Researcher: The target is a MoaD/ThiS family protein from a Gammaproteobacteria bacterium: MAVVILQSDFARRHTGGQTTLEVNASDYGSLLAVLDRRYPGLAVSLGVGMAVAIDGEIFPTPLLQAVGPDSEVHFLPVIGGG

The starting minibinder is: SSEERREALKAKIEKAAKDFFEIILENVKNNEELRERVERAYETFLERLGEAESEEEAEMIGEEFFIEALSIASQ

Co-folded model of the target and the binder:
Amino acid sequence: MAVVILQSDFARRHTGGQTTLEVNASDYGSLLAVLDRRYPGLAVSLGVGMAVAIDGEIFPTPLLQAVGPDSEVHFLPVIGGG
Amino acid sequence: SSEERREALKAKIEKAAKDFFEIILENVKNNEELRERVERAYETFLERLGEAESEEEAEMIGEEFFIEALSIASQ
């Protein structure tokens, strides 16, 4: 199971405060599908204004990136300006 | 061969984009205008992907659809 790690404020607003989610998926797109089914609307919330790091590497457009069974996936806010 | 790899990549991109398109459609299902825009974006994506001549071009086309669909859904 891949592990998705969210910021505390985001989790409070969208996942009932759960900052660590286990997801059975083999790529980023499937991971978003699982998350959105579990929390409707989450795929859009995670996709807009967020960078994603998969096993420590940041992908600005991660659509096809593979996710392994032990991968850590971090969603990090990207703020323009500054 | 390089042609075989390109066509395999296009198939992967098409599948990933289709799955993502379905997620976005569900997110905008109550707004007919946004739904039509996402559907049009997906149709344009399919046309561009079919005409792509390199792996790099195919990847860029998929990334542009991903960004566009999210932009539409966040309105």

Modeller: Every structure and effect here comes from a computed prediction of the interface, not from measurement.

Researcher: Is the binder predicted to stick better with N27→V?

Modeller: No, predicted binding gets worse. N27, on the binder's first helix, hydrogen-bonds to target D36 and rests against target V44. Valine's side chain cannot make that bond, which may explain the loss, though the mutant cannot be placed reliably. The starting design remains the parent.

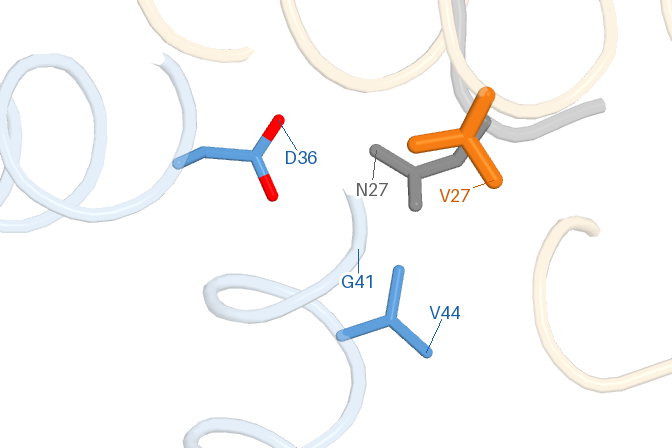
N27→V, with the old side chain in gray, the new one in orange and target D36, G41 and V44 in blue. In every panel, a dashed line is a polar contact in that particular model; the description keeps to bonds found in a majority of the models.

Researcher: Does I24→M + S71→Q strengthen the binder's modelled hold?

Modeller: Yes, modelled binding strengthens, and this becomes the parent. On helix 1, I24 only grazes target V44, whereas the longer, flexible methionine settles against it. Position 71, on helix 3, has no stable contact either way. Binder E63 gains packing and a backbone hydrogen bond with target L63, and binder F66 reaches target L32, while binder A73 eases off V44. Methionine seems the likelier contributor, but neither mutation is tested alone.

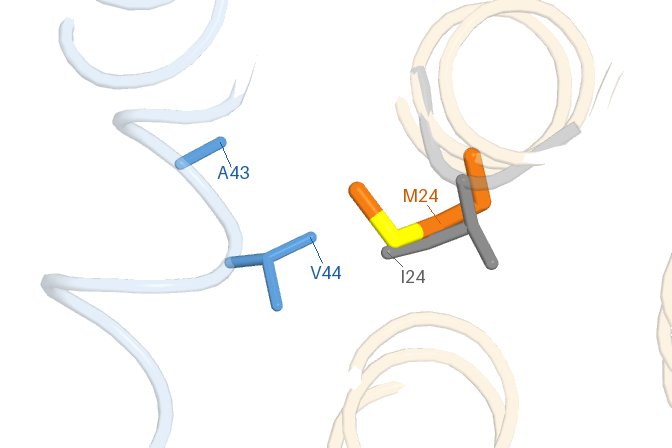
I24→M beside target A43 and V44.

Researcher: Does I23→V weaken predicted binding?

Modeller: No, it is predicted to strengthen it, so V23 is carried forward. Both side chains sit on helix 1 against target A33 and D36. The smaller valine may fit this parent more comfortably, but the unchanged contacts do not explain the gain.

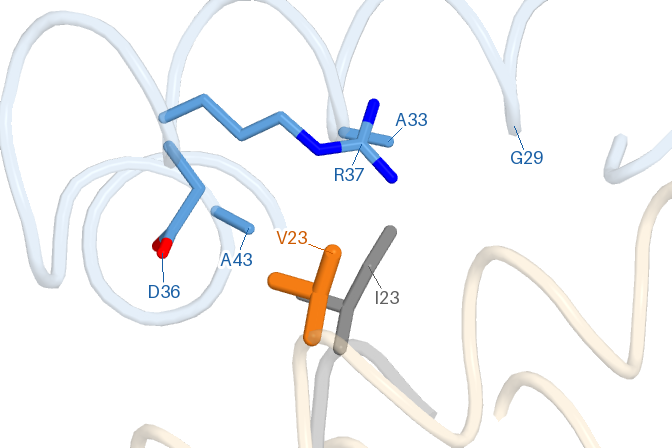
I23→V with target A33, D36 and R37.

Researcher: Would you expect better or worse binding after L70→R?

Modeller: Worse, by the prediction, so L70 stays. On helix 3, both leucine and arginine lie against target G47. The contacts give no clear cause, though a charged group may be poorly suited to the nonpolar surroundings of target V44 and V48.

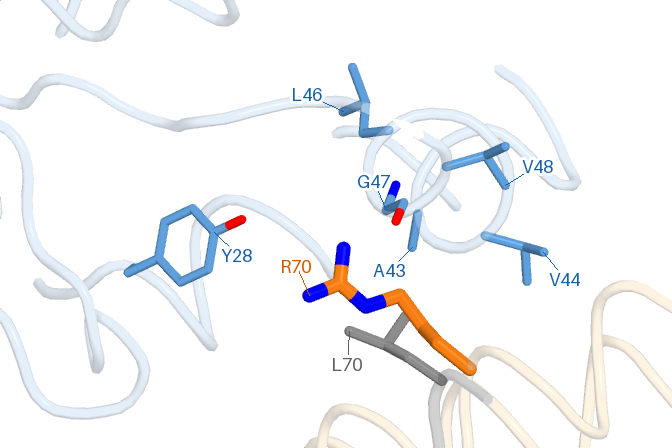
L70→R with target V44, G47 and V48.

Researcher: How does L9→K + A73→L compare with the parent in predicted affinity?

Modeller: It is predicted to fall far short and is dropped. In the parent, L9 on helix 1 just brushes target L64, as A73 on helix 3 does target V44. One mutation adds charge and the other bulk, but without a trustworthy model of the complex, neither can be singled out.

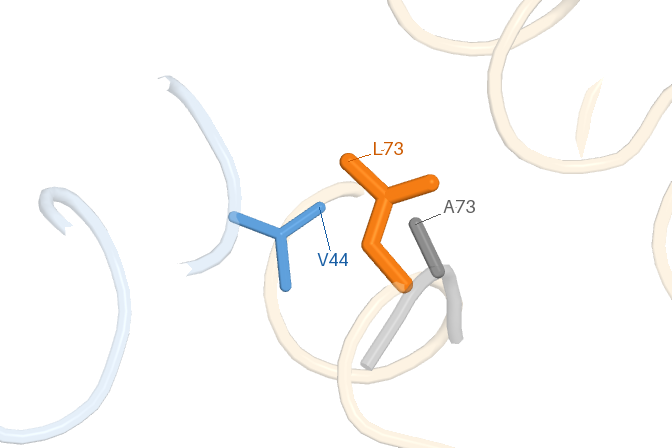
A73→L beside target V44.

Researcher: Does A16→F make the binder stick better in the model?

Modeller: No, modelled binding is worse, and the parent stands. A16, on helix 1, hardly reaches target L64, while phenylalanine spreads over target D27, G29, S30 and L64. Binder D19 gains a salt bridge to target R37, but binder E63 loses its packing on target T61. Perhaps the ring is large enough to shift how the binder sits, despite its added contacts.

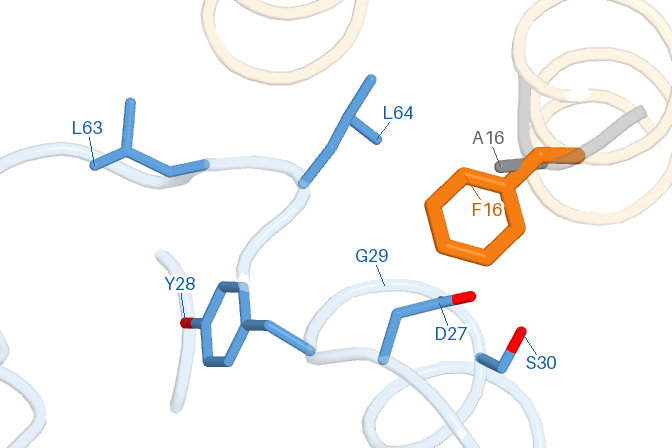
A16→F with target D27, G29, S30 and L64.

Researcher: Is K12→Y + N27→H expected to strengthen the hold?

Modeller: No, predicted binding gets much weaker, and neither is kept. On the parent's first helix, K12 skims target L64 and N27 hydrogen-bonds to target D36. The mutant's placement is uncertain. Histidine may fail to reproduce that bond, echoing N27→V, but the tyrosine could also be responsible.

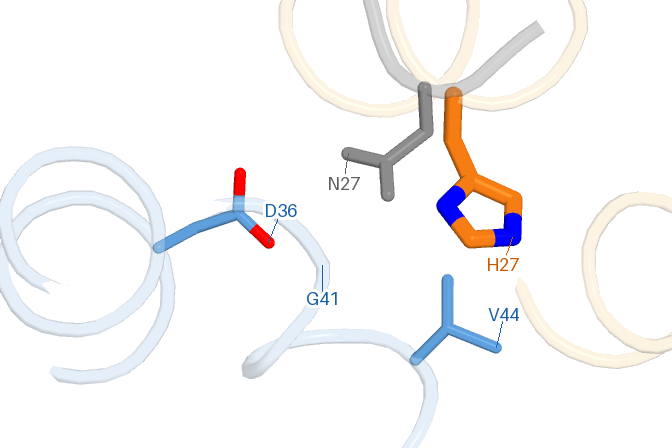
N27→H with target D36, G41 and V44.

Researcher: Does L9→H weaken computed binding?

Modeller: Yes, the prediction is weaker, so L9 stays. Both residues make only glancing contact with target L64, which leaves the result unexplained. Leucine favors helices more than histidine does, so it may be supporting the binder's own fold.

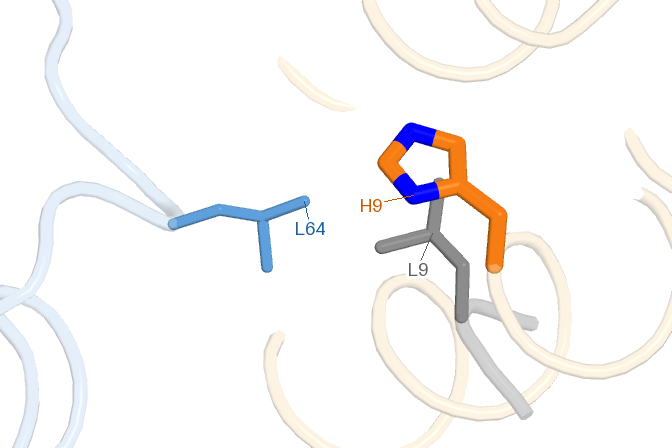
L9→H beside target L64.

Researcher: Would predicted binding be better or worse after A16→V + S74→A?

Modeller: Far better in the prediction, making this the parent. Where A16 scarcely meets target L64, valine nestles against target G29, L63 and L64. Position 74, on helix 3, stays at the fringe of target V44 and V48. Target R37 gains a salt bridge with binder D19 and packing from binder V23, and binder L70 meets target V44. Valine plausibly fills a space too tight for phenylalanine, although A74 may share the credit.

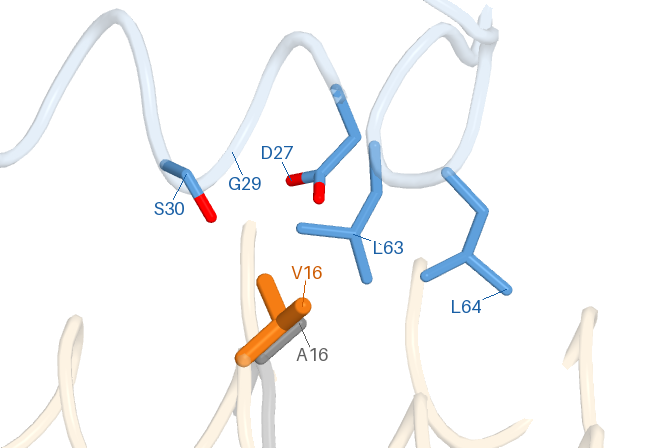
A16→V with target G29, L63 and L64.

Researcher: How does the modelled affinity of I13→T + F20→I compare with the parent's?

Modeller: It outperforms the parent in the model, and both helix 1 mutations are carried forward. I13 packs against target L64, which threonine only brushes. At position 20, phenylalanine's contact with target L32 gives way to isoleucine's with target G29. Smaller side chains might let the helix seat more easily, but the contacts show no obvious advantage for either.

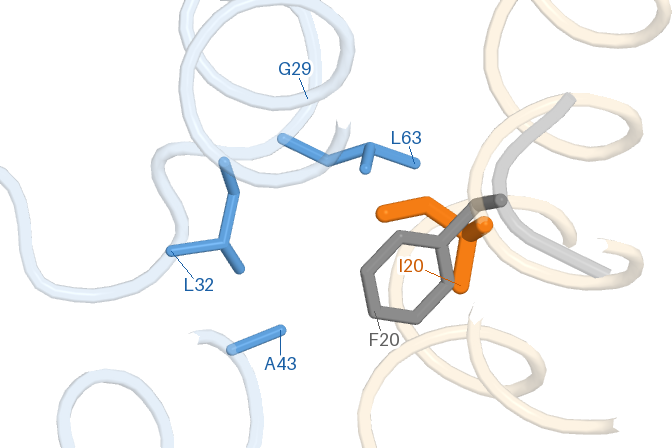
F20→I with target G29, L32 and L63.

Researcher: Is the binder expected to stick better with V16→R + E22→Y?

Modeller: No, predicted binding is far worse, and the parent stays. R16 forms a salt bridge with target D27 and a hydrogen bond to the backbone of target L64, but gives up valine's contact with target G29. Further along helix 1, tyrosine removes E22's salt bridge to target R37. Binder I20 leaves G29, binder M24 leaves target V44, and binder E63 loses its bond to the backbone of target L63. As with phenylalanine, bulk at 16 may unsettle the interface, though the lost bridge could matter too.

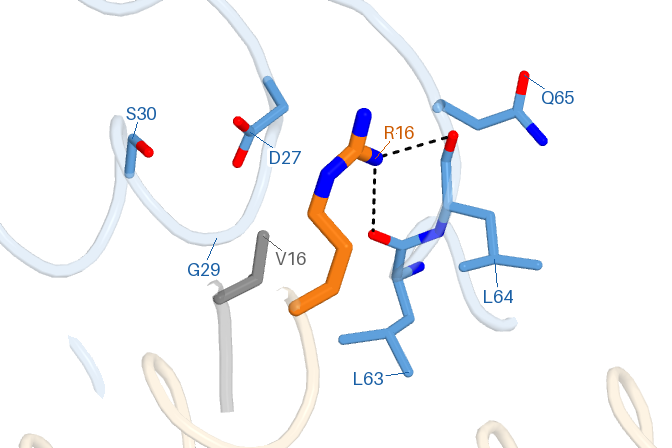
V16→R with target D27, G29, L63 and L64.

Researcher: Does G62→I + F66→W strengthen the predicted hold?

Modeller: No, it is predicted to be much weaker, so both are discarded. On helix 3, G62 lies just within reach of target L63, while isoleucine presses on target L64. Tryptophan keeps F66's contacts with target L32 and L63 but trades target Y28 for G47. Binder E63 loses its packing and hydrogen bond with L63, and binder V16 loses target G29. The combined bulk may crowd this patch.

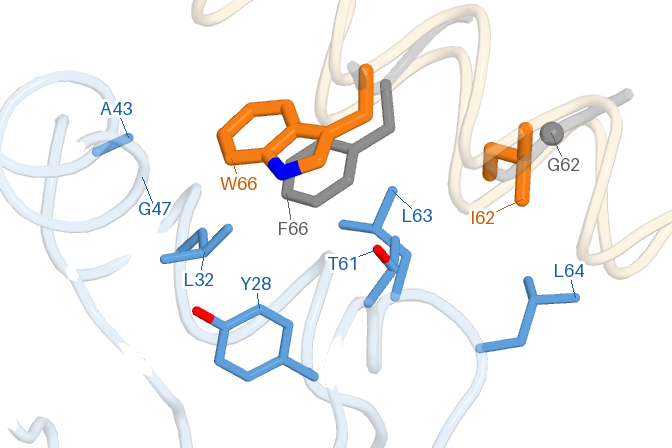
G62→I + F66→W with target Y28, L32, G47, L63 and L64.

Researcher: Does V23→I + F66→Y weaken modelled binding?

Modeller: No, modelled binding looks about the same, and the parent is retained. I23 covers target A33, D36 and R37 as valine does. Y66 keeps target L32 and L63 but loses target Y28. Binder I20 picks up those two leucines, while binder M24 leaves target V44. Since valine beats isoleucine in the earlier single mutant, either these mutations offset each other or that preference depends on the surrounding residues.

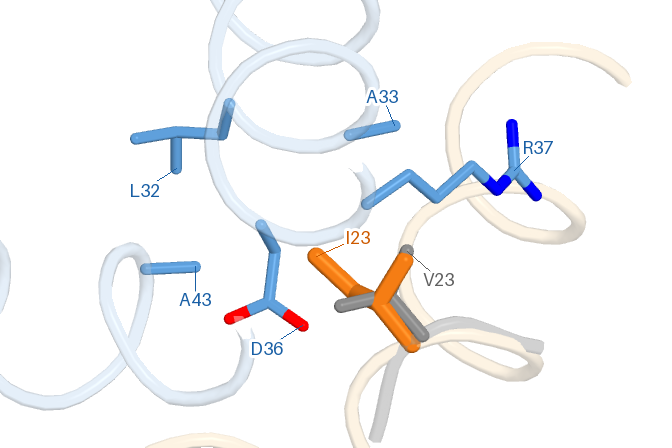
V23→I with target A33, D36 and R37.

Researcher: Would you predict better or worse binding with L9→Y + M24→W?

Modeller: Far worse, as computed, so neither is adopted. Tyrosine loses L9's faint contact with target L64. Tryptophan keeps methionine's contact with target V44 and adds target A43, yet binder V16 again leaves target G29 and binder E63 lets go of target L63. The large ring may displace the binder, but L9→H suggests that replacing L9 can be costly by itself.

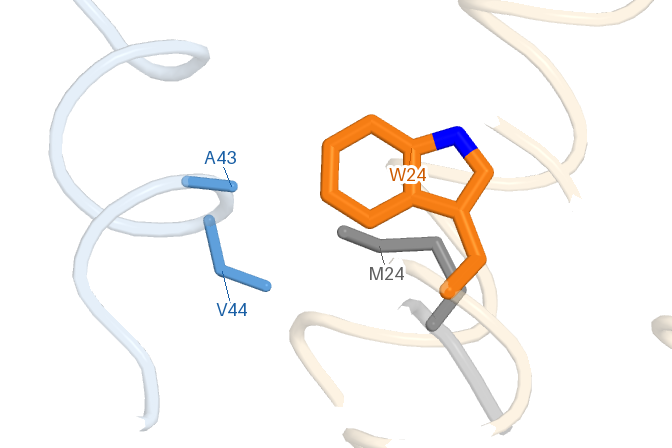
M24→W beside target A43 and V44.

Researcher: How does D19→N + E59→R compare with the parent in expected affinity?

Modeller: The predictions match closely, and the parent is unchanged. On helix 1, neutral asparagine loses D19's salt bridge to target R37 and only skims target S30 and A33. Position 59, on helix 3, remains marginal to target L64, while binder I20 gains target L63. The bridge appears dispensable here, perhaps because binder E22 also pairs with R37.

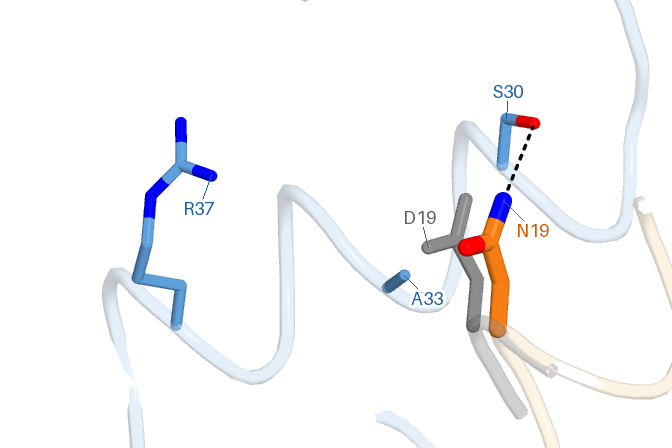
D19→N with target S30, A33 and R37.

Researcher: Does K12→R + E22→Y make the binder stick better in the prediction?

Modeller: No, predicted binding stays roughly where it is, and the parent stands. K12 grazes target L64, whereas arginine hydrogen-bonds to its backbone. Y22 again forfeits the salt bridge to target R37. Gain and loss may cancel, or both may be minor. This points toward R16 as the main problem in V16→R + E22→Y, without proving it.

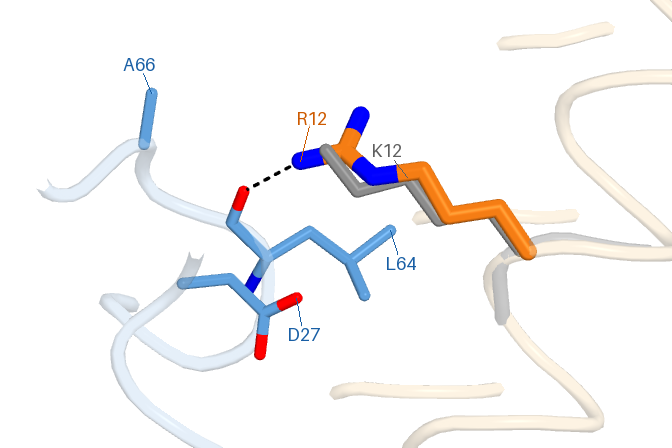
K12→R with target D27, L64 and A66.

Researcher: Does V23→E + N27→A strengthen the computed hold?

Modeller: No, computed binding gets far weaker, and the pair is dropped. Glutamate keeps valine's contacts with target A33 and D36 and forms a salt bridge with target R37, but puts its negative charge beside that of D36. Alanine removes N27's hydrogen bond to that same aspartate, and binder E63 loses packing on target L63. Repulsion and the missing bond could both contribute.

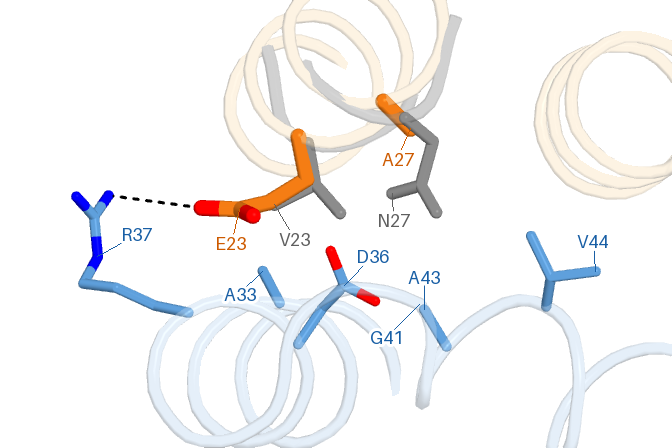
V23→E + N27→A with target A33, D36, R37 and V44.

Researcher: Which design comes out best, and what does this target want?

Modeller: The best carries I13→T + A16→V + F20→I + I23→V + I24→M + S71→Q + S74→A. Its interface is modelled with confidence, and it is predicted to bind far better than the start. Its sequence is: SSEERREALKAKTEKVAKDIFEVMLENVKNNEELRERVERAYETFLERLGEAESEEEAEMIGEEFFIEALQIAAQ

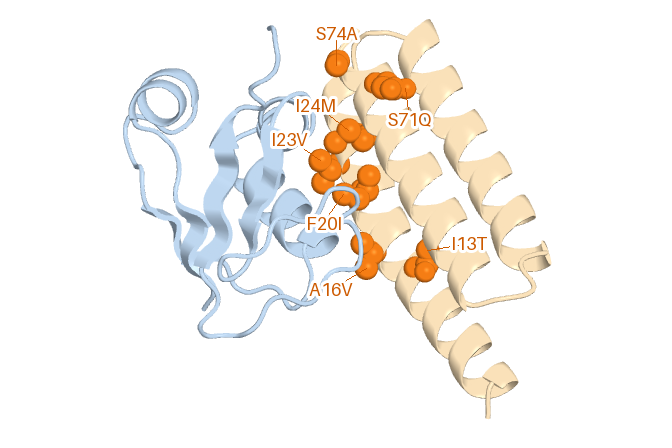
The final complex, with the target in pale blue, the binder in pale orange and side chains that differ from the start as orange spheres.

Modeller: The predictions favor modestly sized nonpolar side chains along binder helix 1: V16 against target G29, L63 and L64, I20 against target G29, V23 against target A33, D36 and R37, and M24 against target V44. They also favor keeping binder N27's amide as a hydrogen-bond partner for D36. Binder D19 and E22 pair with R37, though each can be replaced in a double mutant at little predicted cost.

On helix 3, they favor E63 bonded to the backbone of target L63, phenylalanine or perhaps tyrosine at 66 against target L32 and L63, and leucine over arginine at 70, beside target G47.

They disfavor replacing binder L9 or N27 and putting large residues at 16. Tryptophan at 24 or 66, isoleucine at 62 and an acid at 23 also look risky, though that evidence comes only from paired mutations.